Biochemist: The target is a PLAT domain-containing protein from Streptomyces.

Target sequence: MQLAQTSREYVRVSLTATGDNGNPVTATGPRLAFLAGNDNPGEDDWHDAETDDDGHARVLVGPDAIELDTGNYWVWITCTAGAEQPVERAGRLRIY

Starting nanobody: QVQLVESGGGSVQPGGSLRLSCVVSGYTISLLDMGWFRQVPGKGLEWVSGIDREDGNTYYADSVKGRFTISQDNAKNTVYLQMNSLKPEDTAMYYCAAVEVIEGENLFEPYWGKGTQVTVSS

Structural biologist: All structures and binding effects here are computed predictions, not experimental measurements.

Biochemist: The first candidate makes Val99Met and Leu107Lys in the binder's CDR3. Val99 rests on target Ala90, and Leu107 on target Arg12, Val13, Ser14 and His56. What happens?

Structural biologist: The modelled interaction gets weaker, so the starting design remains the baseline. Met99 still meets Ala90, but Lys107 loses Val13 and Ser14. That lost packing may contribute, though neither substitution is isolated.

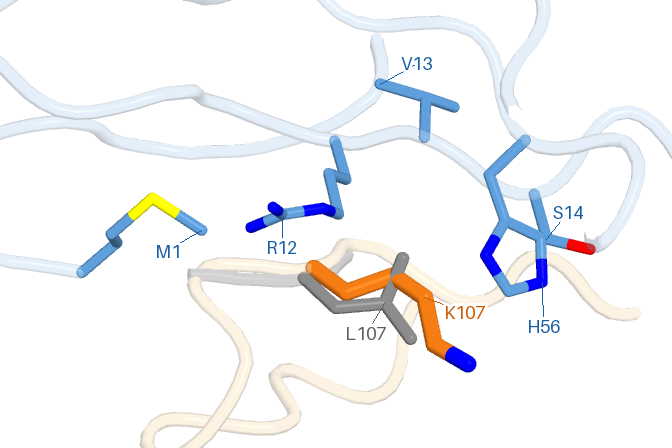
Leu107Lys, with the old side chain gray, the new one orange, and target Met1, Arg12, Val13, Ser14 and His56 blue. The close-ups each come from a single predicted structure, whose polar contacts are dashed; some don't hold up in repeat predictions, and the text doesn't count them.

Biochemist: What about Val99Ala, shortening the side chain against target Ala90?

Structural biologist: Predicted affinity is about the same, and the baseline stays. Alanine only grazes Ala90, suggesting that valine's extra bulk adds little.

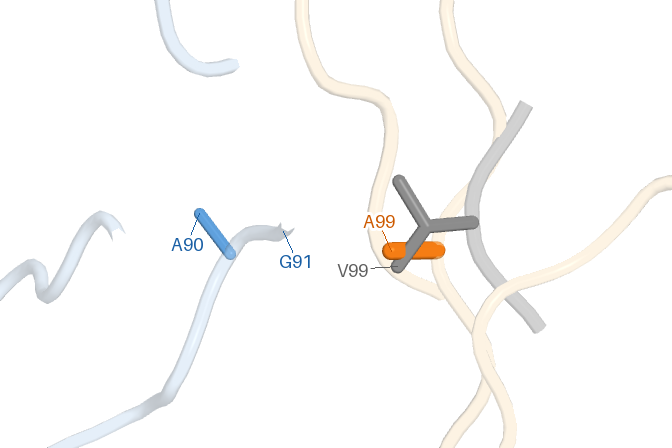
Val99Ala beside target Ala90 and Gly91.

Biochemist: CDR3's Phe108 nestles among target Met1, Val11, Val13, Val75, Ala90, Gly91 and Arg92. How does Phe108Leu fare?

Structural biologist: It is computed to be neutral and is not kept. Leucine loses Val11 and Arg92 but preserves the other packing and the backbone hydrogen bonds to target Arg12 and Ser14, which apparently suffices here.

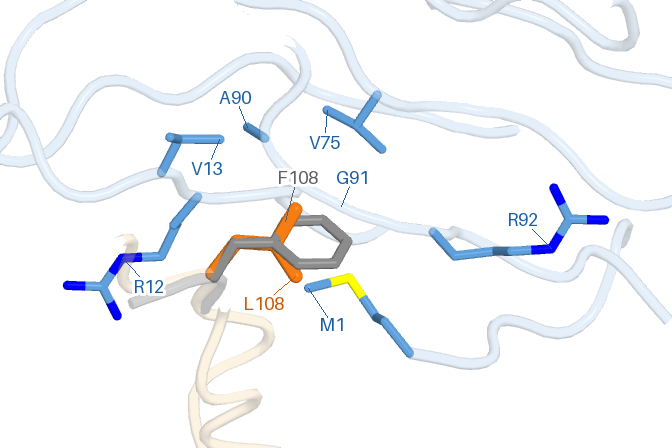
Phe108Leu among target Met1, Val13, Val75 and Ala90.

Biochemist: And Glu54Asp in CDR2, where glutamate just brushes target Met1?

Structural biologist: The modelled interaction hardly changes, so Glu54 stays. Aspartate makes no lasting contact, but there was little to lose.

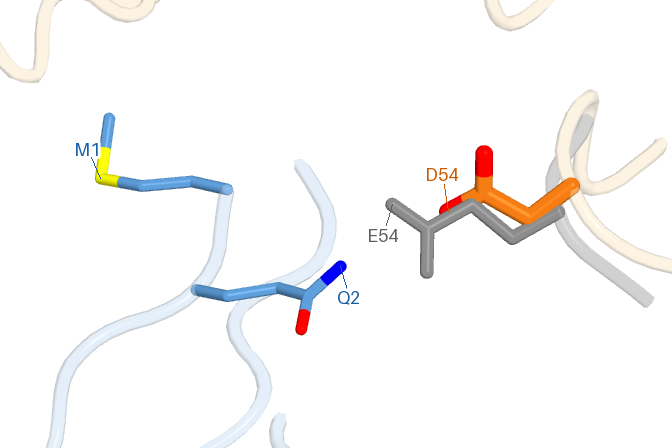
Glu54Asp near target Met1 and Gln2.

Biochemist: CDR1's Asp33 lightly touches target Arg92. What does Asp33Asn do?

Structural biologist: Expected affinity stays level, and the baseline stands. Asparagine only skims target Gly91 and Arg92, so the charge seems unimportant in this pose.

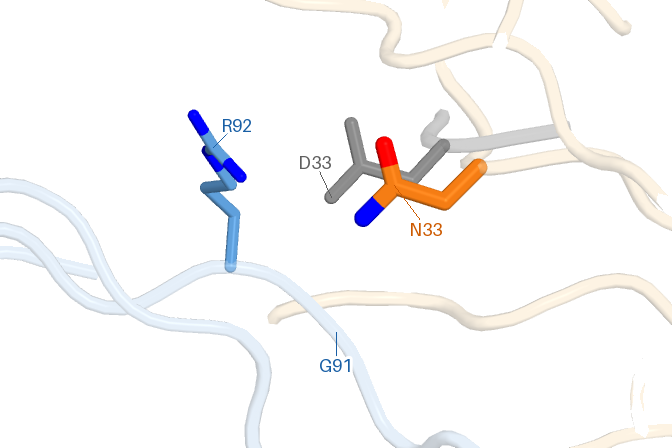
Asp33Asn near target Gly91 and Arg92.

Biochemist: Next come Glu109Asn and Pro110Leu in CDR3. Glu109 hydrogen-bonds to target Ser14, and Pro110 lies against it.

Structural biologist: The pair is computed to be favorable and becomes the baseline. Asn109 scarcely reaches Ser14, while Leu110 forms backbone hydrogen bonds with target Ser14 and Thr16 and contacts target Leu15, Ile77 and Glu88. Unlike proline, leucine has a backbone NH, which plausibly extends pairing along the target strand, although Asn109 may contribute too.

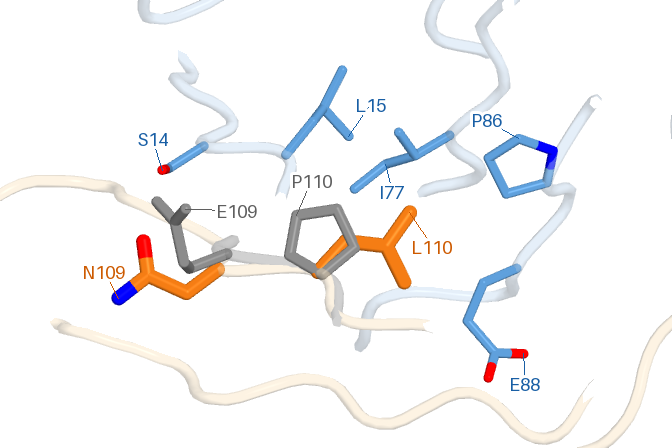
Pro110Leu and Glu109Asn near target Ser14, Leu15, Ile77 and Glu88, with the old binder overlaid on the new pose.

Biochemist: Now Val99Ala returns with Gly104Glu, also in CDR3. Val99 contacts target Ala90, and Gly104 has no steady partner.

Structural biologist: Together they are expected to enhance affinity, and both carry forward. Ala99 retains Ala90, and binder Leu110 now reaches target Val13 and Ala90, perhaps because alanine leaves room. Glu104 finds no stable contact, so its share is unclear.

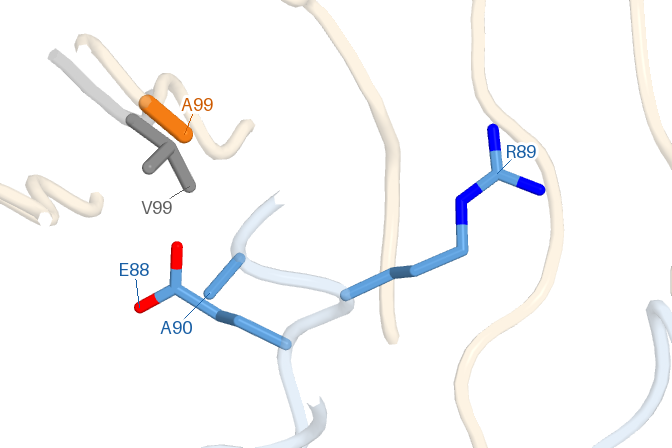
Val99Ala beside target Glu88, Arg89 and Ala90.

Biochemist: What of Gly50Leu in CDR2 with Glu105Asn in CDR3? Gly50 grazes target Arg89, and Glu105 forms a salt bridge with target Arg12.

Structural biologist: The modelled interaction gets much weaker. Leu50 reaches target Trp74, while Asn105 keeps a backbone hydrogen bond to Arg12 but loses the salt bridge. The missing charge, crowding at position 50, or both could be responsible.

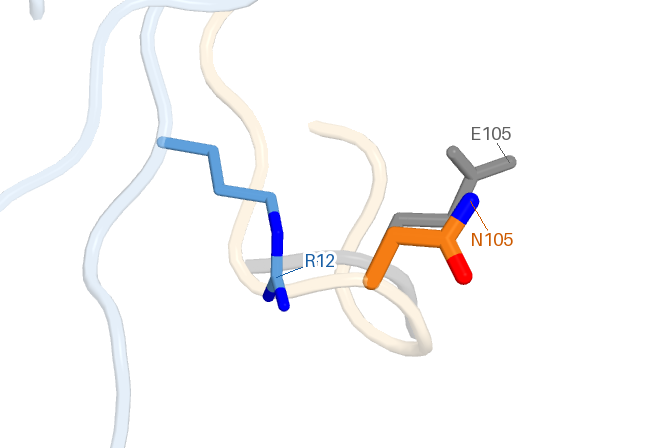
Glu105Asn beside target Arg12.

Biochemist: Another candidate pairs Glu104Gly with Leu110Phe. Glu104 lacks a regular partner, while Leu110 touches target Val13, Leu15, Ile77, Glu88 and Ala90.

Structural biologist: This is computed to be unfavorable. Phe110 keeps the backbone pairing but trades Val13 and Ala90 for target Pro86 and Val87. The ring may fit less well, or Gly104, also without a partner, may loosen the loop.

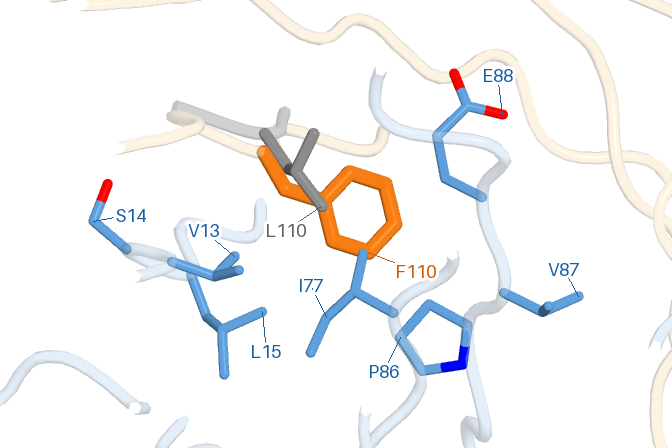
Leu110Phe among target Val13, Leu15, Ile77, Pro86 and Val87.

Biochemist: How about Asp52Tyr with Ala99Trp? CDR2's Asp52 lies against target Trp74 and forms a salt bridge with target Arg92. Ala99 meets target Ala90.

Structural biologist: They are expected to reduce affinity sharply. Tyr52 loses the bridge and most contact with Trp74, Trp99 hydrogen-bonds to the backbone of target Arg89, and the pose shifts. Lost charge and added bulk probably outweigh the new bond.

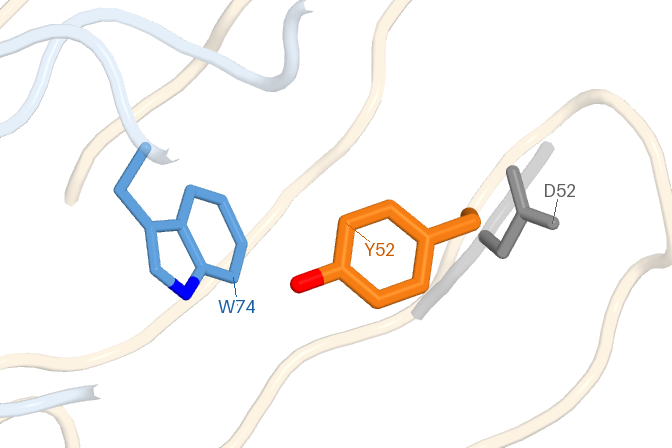
Asp52Tyr near target Trp74, with the old binder overlaid on the new pose.

Biochemist: And Gly50Ala with Asn109Leu? The old residues only brush target Arg89 and Ser14, respectively.

Structural biologist: The pair is computed to be strongly unfavorable. Both faint contacts persist, so they don't explain it. Elsewhere, the binder's framework loses contacts with target Thr18, Gly22 and Gln85.

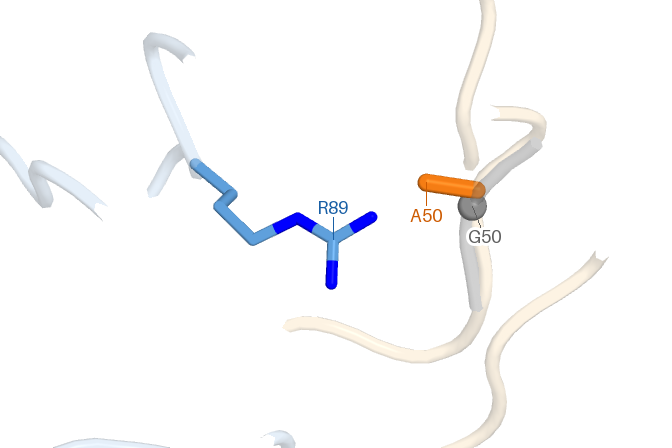
Gly50Ala near target Arg89.

Biochemist: Phe108Leu now comes with Tyr111Phe. Phe108 occupies its hydrophobic pocket, which includes target Val11, and CDR3's Tyr111 leans on target Thr16.

Structural biologist: Here the modelled interaction gets far weaker. Leu108 loses Val11, while Phe111 keeps Thr16, which hardly accounts for the size of the drop. Phe108Leu was neutral earlier, so the changed baseline or the combination may matter.

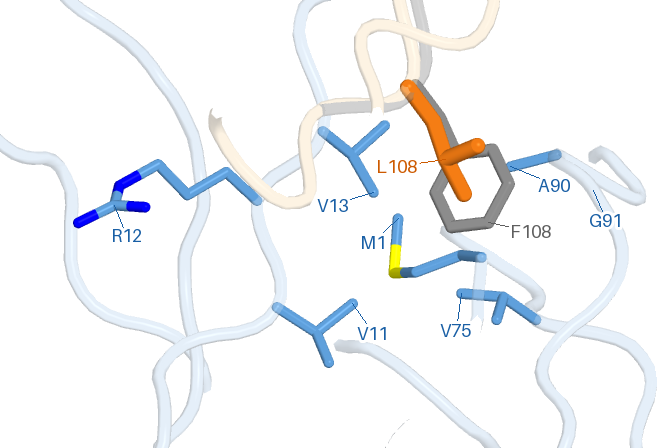
Phe108Leu among target Val11, Val13, Val75 and Ala90.

Biochemist: What does Asp52Gln do alone, where aspartate meets target Trp74 and Arg92?

Structural biologist: It is expected to reduce affinity greatly. Glutamine still touches Trp74, but the salt bridge to Arg92 disappears, as does the one from binder Asp55. Along with the tyrosine candidate, this suggests position 52 needs its negative charge.

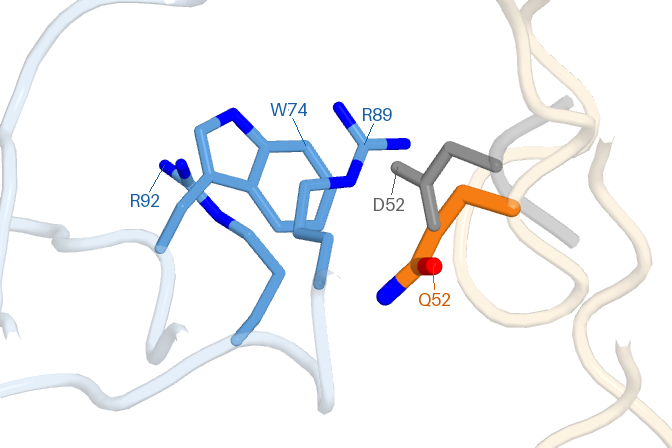
Asp52Gln beside target Trp74, Arg89 and Arg92.

Biochemist: Consider Glu103Pro with Leu110Pro. CDR3's Glu103 hydrogen-bonds to the backbone of target Met1, and Leu110 pairs with target Ser14 and Thr16.

Structural biologist: That is computed to be highly unfavorable. Pro103 lets go of Met1, Pro110 only skims target Val13 and Ser14, and the binder shifts. Proline cannot donate a backbone hydrogen bond, so broken strand pairing is a likely contributor.

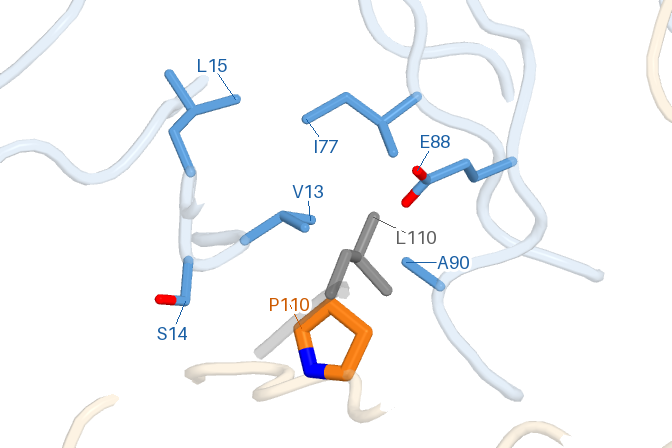
Leu110Pro among target Val13, Ser14, Leu15 and Ile77.

Biochemist: What about Tyr59Lys with Leu110Ile? CDR2's Tyr59 contacts target Asn38, Trp74 and Arg89 and hydrogen-bonds to target Arg92. Leu110's neighbors include target Ile77.

Structural biologist: The modelled interaction weakens. Lys59 gives up those contacts and puts a positive charge near Arg92, while Ile110 keeps the backbone pairing but loses Ile77. Repulsion and poorer packing could each contribute.

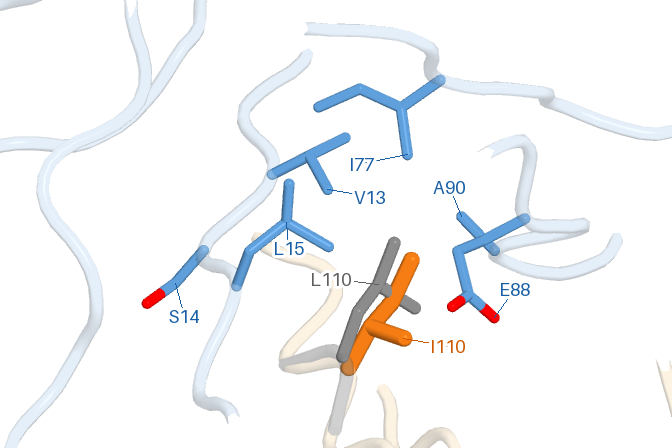
Leu110Ile among target Val13, Leu15, Ile77 and Ala90.

Biochemist: Asp33Asn appears again, with Asp33 now grazing target Ala90. What happens on this baseline?

Structural biologist: It is expected to enhance affinity and joins the baseline. Asn33 hydrogen-bonds to the backbone of Ala90. Its amide offers a donor that aspartate lacks, and the intervening substitutions may have brought it within reach.

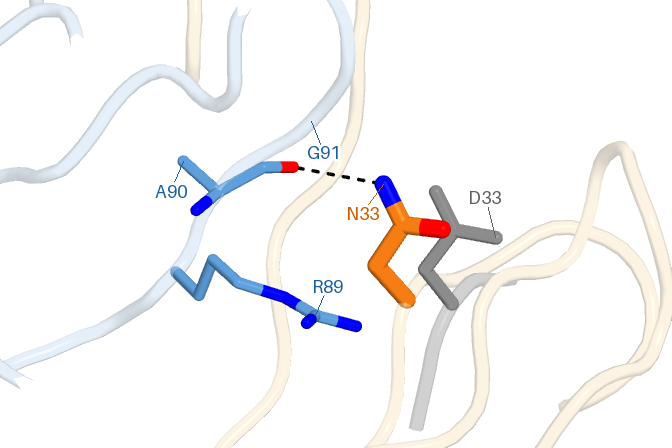
Asp33Asn beside target Arg89, Ala90 and Gly91.

Biochemist: And Tyr111Asn? The tyrosine now makes only slight contact with target Glu88.

Structural biologist: Predicted affinity is essentially unchanged, so Tyr111 stays. Asparagine just brushes target Thr18 and Glu88, suggesting a peripheral position on this baseline.

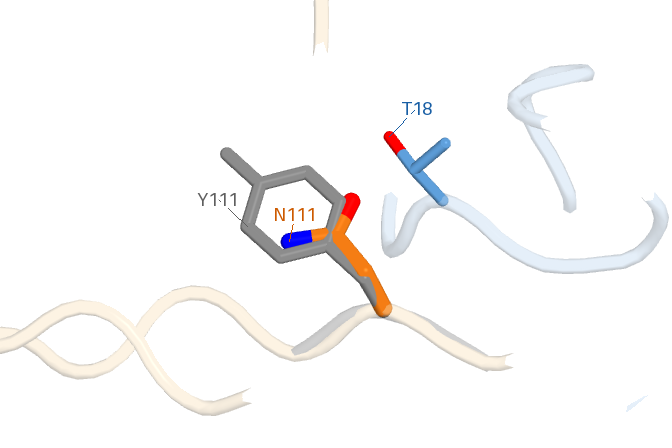
Tyr111Asn near target Thr18.

Biochemist: How do Tyr59Asn and Phe108Gln fare together? Tyr59 still engages target Asn38, Trp74, Arg89 and Arg92, and Phe108's pocket includes target Val11 and Ile77.

Structural biologist: They are computed to be unfavorable. Asn59 hydrogen-bonds to Arg89 but loses Trp74 and Arg92. Gln108 bonds to the backbone of target Gly91 but loses Val11 and Ile77. The new polar contacts probably cannot replace the aromatic packing.

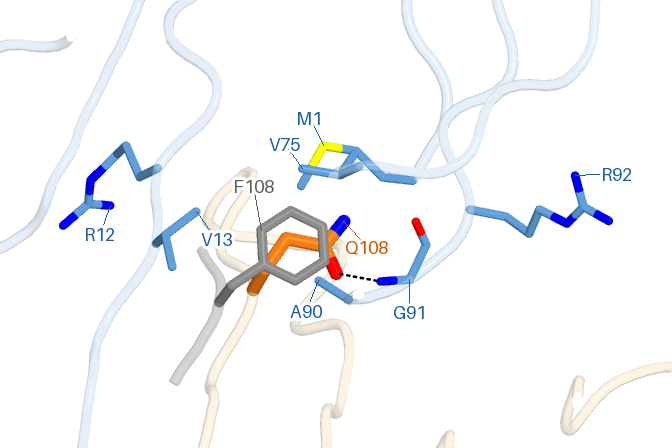
Phe108Gln among target Met1, Val13, Val75 and Gly91.

Biochemist: Which design comes out best overall?

Structural biologist: The one carrying Asp33Asn, Val99Ala, Gly104Glu, Glu109Asn and Pro110Leu. Its modelled interaction is far stronger than the starting design's, and its interface is predicted with confidence.

Final sequence: QVQLVESGGGSVQPGGSLRLSCVVSGYTISLLNMGWFRQVPGKGLEWVSGIDREDGNTYYADSVKGRFTISQDNAKNTVYLQMNSLKPEDTAMYYCAAAEVIEEENLFNLYWGKGTQVTVSS

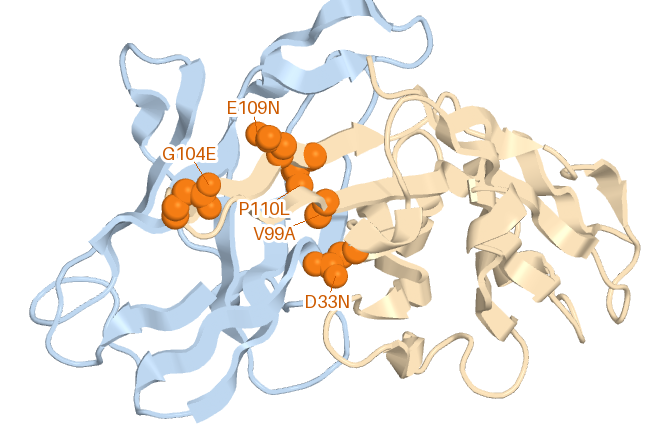
The final complex, with the target pale blue, the binder pale orange and the substituted side chains as orange spheres.

Biochemist: So what does this target want from a binder?

Structural biologist: The predictions favor a CDR3 that pairs its backbone with the target strand around Arg12 and Ser14, with hydrophobic side chains at binder positions 107, 108 and 110. Leucine, phenylalanine and leucine, respectively, are the best supported. They also favor a small residue at 99 and a hydrogen-bond donor at 33, both facing target Ala90.

Around that core, binder Asp52 and Asp55 pair with target Arg92, and binder Glu105 with target Arg12, the evidence being clearest for Asp52. Binder Tyr59 adds aromatic packing, while framework Phe37, Leu45 and Trp47 cover the surface around target Val87.

The predictions argue against removing the charge at binder position 52. Less certainly, because these substitutions come in pairs, they disfavor proline at 110, lysine at 59 or 107, glutamine at 108, tryptophan at 99 and replacing Gly50. A substitution that looks neutral on one baseline can still matter on another.